Student: The target is an ArnR1-like winged helix-turn-helix domain-containing protein: MNIQYISQPRVKELLLQLKWGDRFEEEMREALEAIHESELDFEQIKRELTESGLVLQLRGEGGNPYLALTDMGQAIADLLHEIEFILTPR

The starting nanobody, numbered sequentially along its chain, is: QVQLQESGGGLVQAGGSLRLSCAASAALSSFVWWGWYRQAPGKERAAAAAAHRNGAAAAADSVKGRFTISRDNAKNTVYLQMNSLKPEDTAVYYCAAWDLSSGFTDYWGQGTQVTVSS

Modelled complex:
Amino acid sequence: MNIQYISQPRVKELLLQLKWGDRFEEEMREALEAIHESELDFEQIKRELTESGLVLQLRGEGGNPYLALTDMGQAIADLLHEIEFILTPR
Amino acid sequence: QVQLQESGGGLVQAGGSLRLSCAASAALSSFVWWGWYRQAPGKERAAAAAAHRNGAAAAADSVKGRFTISRDNAKNTVYLQMNSLKPEDTAVYYCAAWDLSSGFTDYWGQGTQVTVSS
């Protein structure tokens, strides 16, 4: 896991969306598939982020899988957000 | 082949605390993730908290700030510290562990009952 991987469009988008709260896995898959600038598919991203301890698939009482950030994943997402905020023209 | 055995369940009053233990028959380093799931009456088994072997942890929103997962590698034991317990926390609690080869939870304990009275 490195900054080059984190900076890829679909990976960054996943982390930034999860910064604001857990997401159902299917909703996240659809959102990332709309980003055509990446060759990484959703399952590759999920596996890599899970293996690194940034993201985990969980199941709620309704049985639908959702994605959640770990505390480490949250810290990275917060930093990505701050970088994006600083770089956005005002 | 890996066996997980929960202990520490019981009856506790609302606002109380309880510590669950899960002893593993294999070294904890054999797993990428371990965690706790729970099943309330009439509901599906749902995640409560999980930890990565690097120390990163996640928890369901309903228990964030109240439940803490930890481990003792020397004892091959994972713990769930449950504070500020509510009647809604009444469930059978299952220890779980997995590596990434299966993509999901590979091993389950038999469960321990936690009952929170008002």

Tutor: All structures and binding changes here are computed predictions, not measurements.

Student: The first round makes A58V. Is the predicted binder stronger or weaker?

Tutor: Stronger. Ala58 in the binder's CDR2 rests against target Thr70, and valine also reaches target Leu56. The extra nonpolar bulk probably fills space there. Binder Asn54 gains contact with target Met72 too, and A58V is kept in the running best.

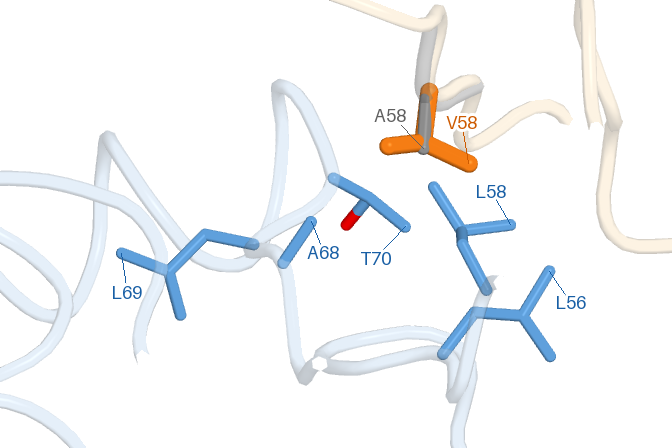
A58V near target Leu56 and Thr70, with the old side chain gray, the new one orange and target residues blue. Each close-up shows one of several predicted models, with close polar atoms joined by dashes; the description keeps to bonds found in a majority of the models.

Student: Is N54M predicted to improve on the running best?

Tutor: No, it is a large step backward. Asn54 in CDR2 hydrogen-bonds to the backbone of target Ser52 and touches target Met72. Methionine makes no lasting contact, which suggests that the short polar amide matters.

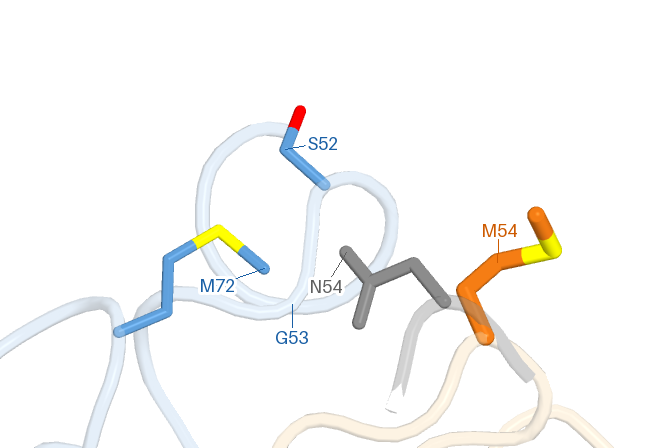
N54M beside target Ser52, Gly53 and Met72.

Student: Does modelled binding survive V32R with A50Q intact?

Tutor: No, it weakens greatly. Val32 in CDR1 only grazes target Glu51, as Ala50 in CDR2 does target Leu56. The variant cannot be placed reliably. Longer polar side chains may fit poorly, but neither change can be blamed alone.

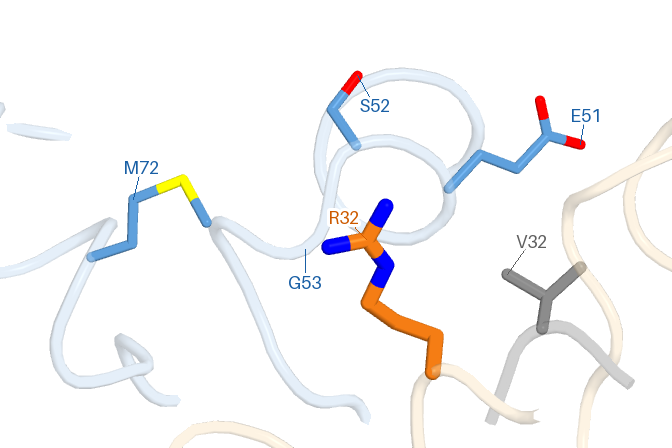
V32R with target Glu51, Ser52, Gly53 and Met72.

Student: Would N54W be expected to bind less well than the running best?

Tutor: Yes, less well. Tryptophan merely brushes target Glu51 and Ser52, giving up asparagine's hydrogen bond, as methionine does. Elsewhere, binder Tyr37 gains a bond to the backbone of target Arg59, while binder Lys43 loses its salt bridge to target Glu61.

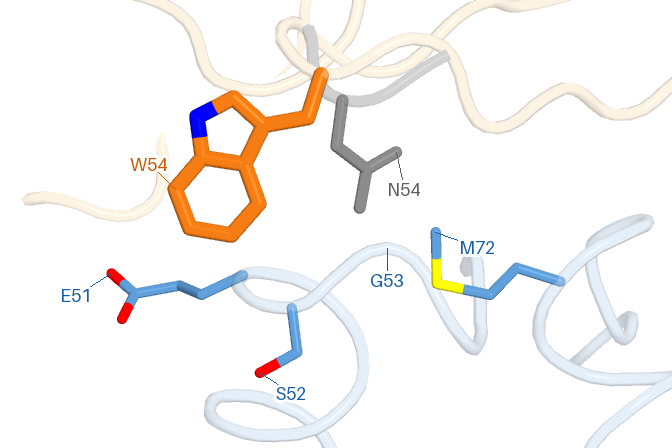
N54W near target Glu51, Ser52 and Met72.

Student: Does W33L retain, exceed or fall short of the running best's predicted binding?

Tutor: It falls far short. Trp33 in CDR1 hydrogen-bonds to the backbone of target Thr50 and lies against target Thr50, Gly53, Leu56 and Thr70. Leucine keeps only Leu56, presumably because it lacks both the broad ring and its hydrogen-bond donor.

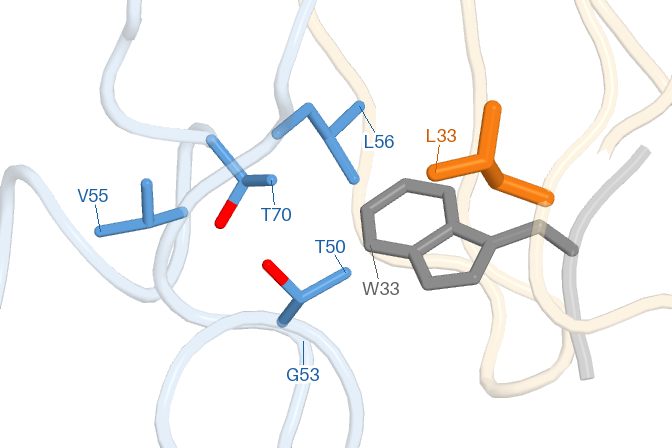
W33L among target Thr50, Gly53, Leu56 and Thr70.

Student: Does V58I improve the computed affinity?

Tutor: No, it drops sharply. Isoleucine keeps valine's contacts with target Leu56 and Thr70 and adds target Leu58, Ala68 and Leu69. The contacts do not explain this loss.

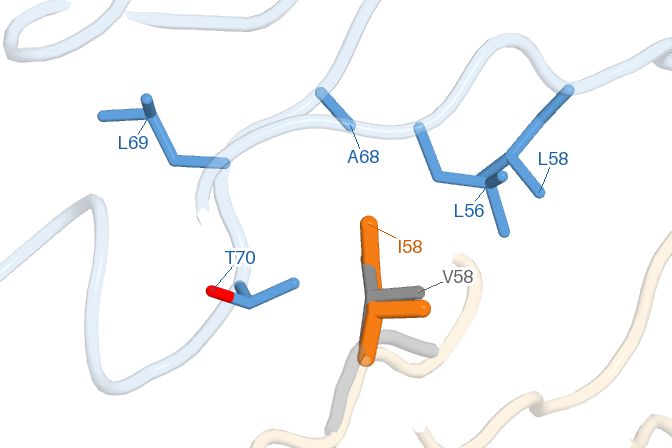
V58I among target Leu56, Leu58, Ala68, Leu69 and Thr70.

Student: With W33R, would you expect a stronger or weaker binder?

Tutor: Much weaker. No reliable binding arrangement emerges. A flexible, charged arginine is probably a poor substitute for an aromatic ring lying against target Leu56 and Gly53.

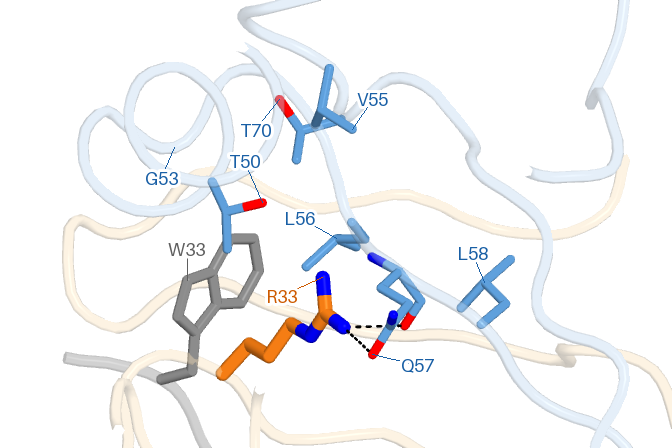
W33R with target Thr50, Gly53, Leu56 and Thr70.

Student: Is A56G a predicted improvement on the running best?

Tutor: No, a big step backward. Ala56 in CDR2 sits against target Thr70 and Met72, and with glycine the binder's placement becomes uncertain. Removing the methyl group may both cost packing and loosen the loop.

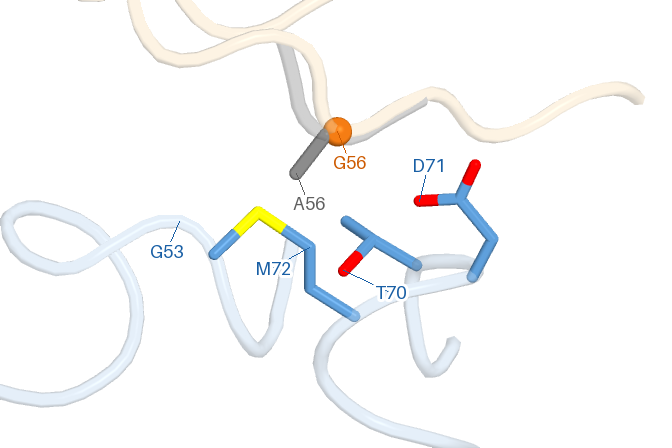
A56G beside target Thr70, Asp71 and Met72.

Student: Does predicted binding survive V32L intact?

Tutor: Yes, and it improves. Where valine only skims target Glu51, the longer leucine settles against it, plausibly along the glutamate's nonpolar stem. Although binder Asn54 loses contact with target Met72, V32L joins A58V in the running best.

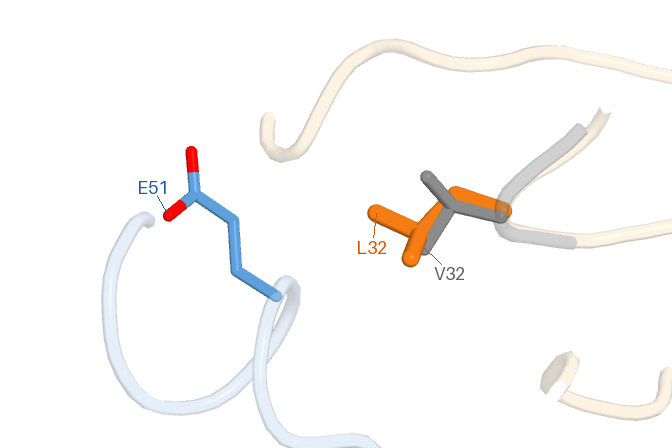
V32L next to target Glu51.

Student: Would A57I with V58G bind less well in the model?

Tutor: Yes, far less well. In CDR2, Ile57 preserves alanine's main-chain hydrogen bonds to target Asp71 and adds packing there, but Gly58 hardly reaches target Leu56 and Thr70. Binder Trp98 also leaves target Leu56. Losing valine's bulk is a plausible cause, though this round does not isolate it.

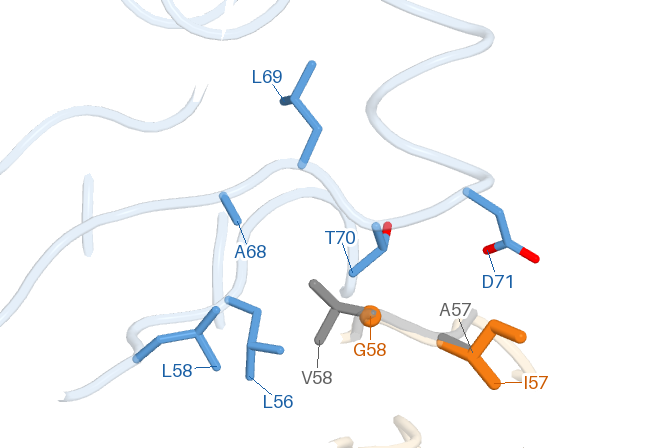
A57I and V58G with target Leu56, Thr70 and Asp71.

Student: Does L32N with G103R match, exceed or fall short of the running best's computed binding?

Tutor: It falls short by a wide margin. Asn32 gives up leucine's contact with target Glu51, and position 103 in CDR3 has no stable partner as glycine or arginine. The binder shifts, and its Trp98 parts from target Leu56. Either change could be responsible.

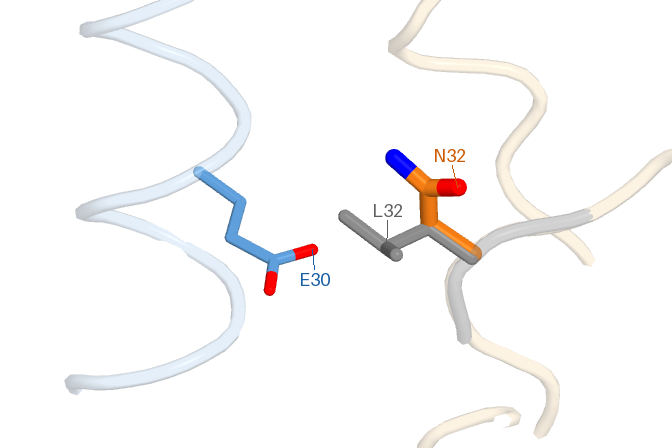
L32N with target Glu30, the old binder superimposed on the new pose.

Student: Does W33L with S101T improve predicted affinity?

Tutor: No, it drops steeply. Leu33 again holds only target Leu56. Ser101 in CDR3 lightly touches target Arg47 and Glu51, whereas threonine has no steady contact. Since W33L fares badly alone, it probably accounts for much of the loss.

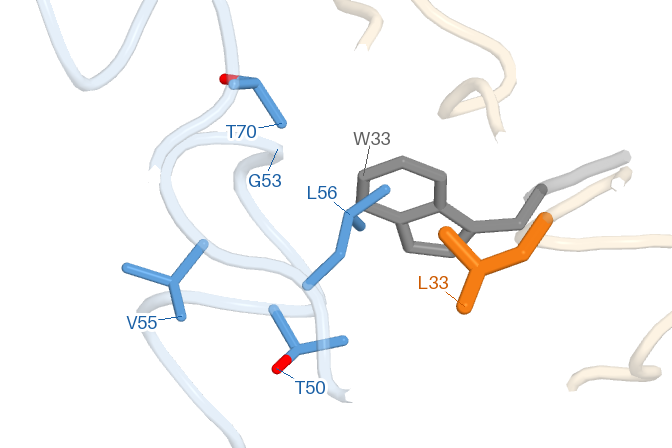
W33L near target Thr50, Val55, Leu56 and Thr70.

Student: Would V58P give a stronger or weaker binder in the predictions?

Tutor: Far weaker. Valine's fit against target Leu56 and Thr70 gives way to an uncertain complex. Proline restricts the backbone and removes its amide hydrogen, which might disturb the neighboring bonds to target Asp71.

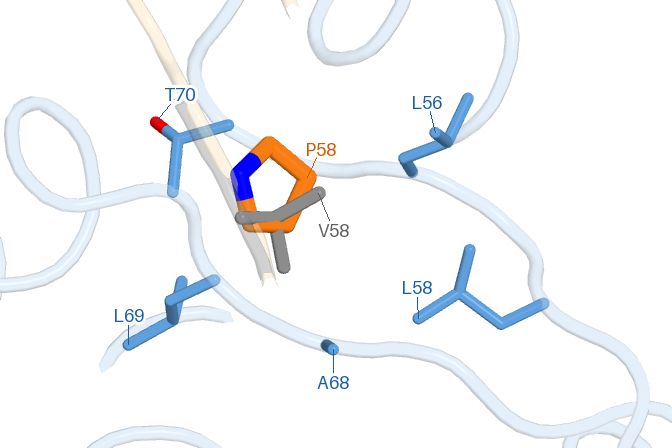
V58P, overlaid on the earlier design's pose, with target Leu56, Leu69 and Thr70.

Student: Is A57T with W98Q predicted to improve on the running best?

Tutor: Yes, it is an improvement. Binder Thr57 keeps the main-chain bonds to target Asp71 and adds a side-chain hydrogen bond, a natural pairing of hydroxyl and carboxylate. In CDR3, Gln98 trades tryptophan's packing against target Leu56 for a hydrogen bond to target Gln57. Either new bond may help, but their effects are not separated.

The surroundings adjust too. Binder Trp33 loses target Thr50 and Gly53 but gains target Leu58, binder Leu32 reaches target Thr50, and binder Tyr37 bonds to the backbone of target Arg59. Both changes are carried forward.

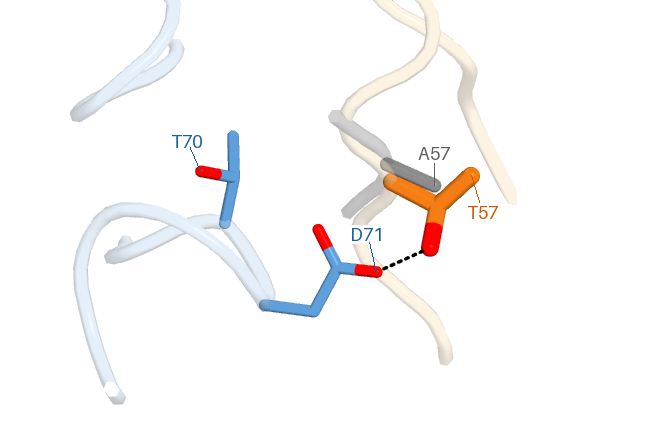
A57T beside target Thr70 and Asp71.

Student: Does computed binding come through A56V intact?

Tutor: No, it weakens severely. Alanine fits against target Thr70 and Met72, while the valine variant has no dependable placement. With glycine also faring badly, this spot seems to suit a methyl group and little more.

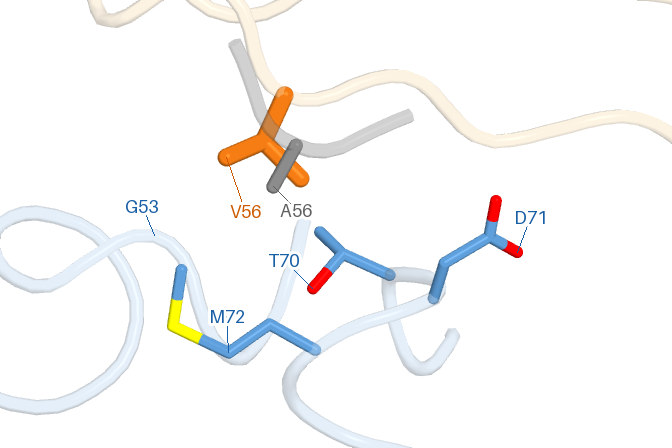
A56V near target Gly53, Thr70 and Met72.

Student: Would D106R be expected to bind less well than the running best?

Tutor: Yes, much less well. Asp106 in CDR3 forms a salt bridge with target Arg59. The variant cannot be positioned with confidence, plausibly because reversing the charge turns attraction into repulsion.

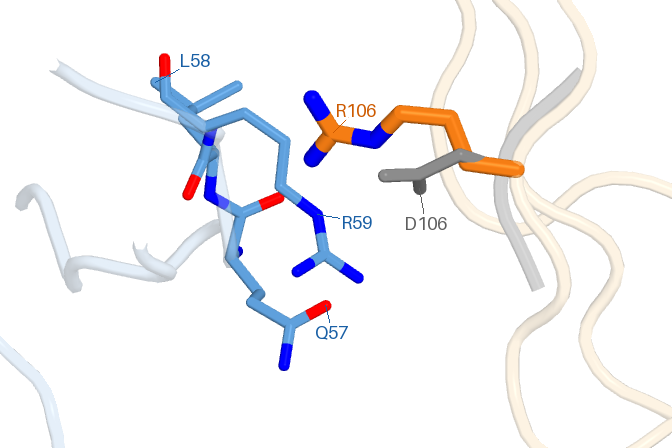
D106R, overlaid on the earlier design's pose, with target Gln57, Leu58 and Arg59.

Student: Does H52Q with T57K retain, exceed or fall short of the running best's modelled binding?

Tutor: It falls far short. His52 in CDR2 hydrogen-bonds to the target backbone at Thr50 and Glu51 and leans on target Gly53 and Leu56, while binder Thr57 holds target Asp71. No trustworthy complex emerges, even though lysine could in principle pair with aspartate. The blame cannot be divided between the changes.

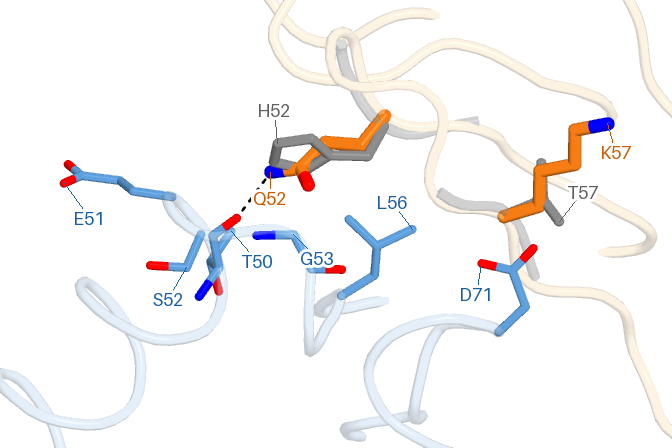
H52Q and T57K with target Thr50, Glu51, Gly53, Leu56 and Asp71.

Student: Does V58I, made on the present running best, improve predicted affinity?

Tutor: No, it holds about steady. Isoleucine adds target Ala68 and Leu69 to valine's contacts, and valine stays. The same change is very costly in the earlier round, so its effect apparently depends on the rest of the binder.

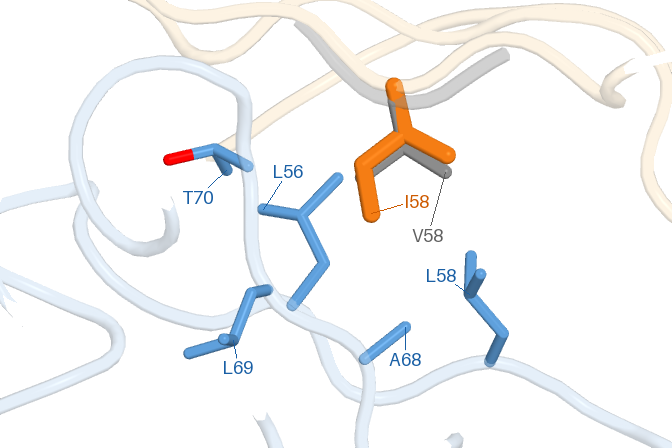
V58I with target Leu56, Ala68, Leu69 and Thr70.

Student: With T57W, is the predicted binder stronger or weaker?

Tutor: Neither; it is comparable. Tryptophan preserves the main-chain and side-chain hydrogen bonding to target Asp71 and also rests against it. The added bulk brings no clear benefit, so threonine stays.

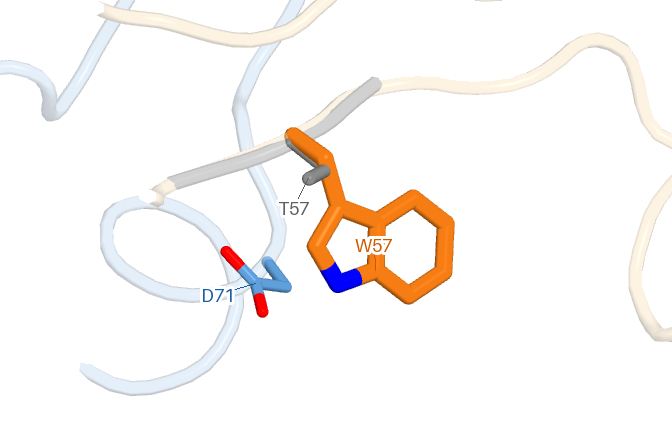
T57W next to target Asp71.

Student: Which design is best overall?

Tutor: The one carrying V32L, A57T, A58V and W98Q, which has a confidently modelled interface and is predicted to bind far better than the start: QVQLQESGGGLVQAGGSLRLSCAASAALSSFLWWGWYRQAPGKERAAAAAAHRNGATVAADSVKGRFTISRDNAKNTVYLQMNSLKPEDTAVYYCAAQDLSSGFTDYWGQGTQVTVSS

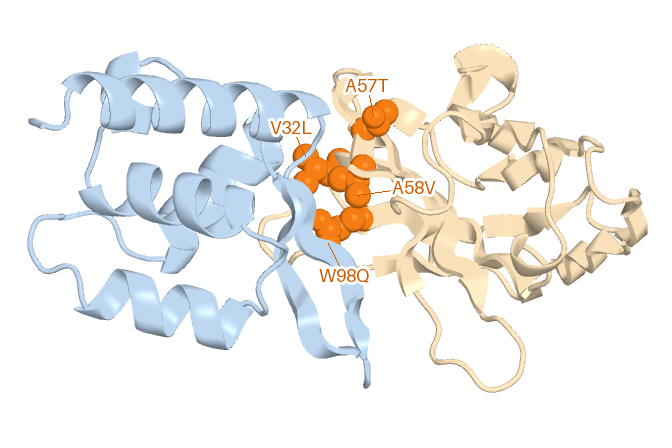
The whole final complex, with the target pale blue, the binder pale orange and side chains that differ from the start as orange spheres.

Student: What does this target want from a binder?

Tutor: The predictions favor a closely fitted CDR2. That means a small Ala56 against target Thr70 and Met72, a medium nonpolar Val58 against target Leu56 and Thr70, and hydrogen bonding from position 57 to target Asp71, with threonine or tryptophan. Binder His52 and Asn54 supply polar groups for the target backbone from Thr50 to Ser52.

In CDR1, they favor leucine at 32 near target Thr50 and the broad ring of Trp33 over target Leu56 and Leu58. In CDR3, they favor an acidic Asp106 facing target Arg59. Binder Gln98 bonds to target Gln57, though it is only tried alongside Thr57. Binder Phe104, against target Lys46, Thr50 and Gln57, and framework Tyr37 also sit in the interface but are never varied.

The predictions argue against replacing binder Trp33 with leucine or arginine, putting large nonpolar residues at 54, shrinking or enlarging Ala56, placing proline at 58, or reversing the charge at 106. Extra contact alone does not ensure better predicted binding.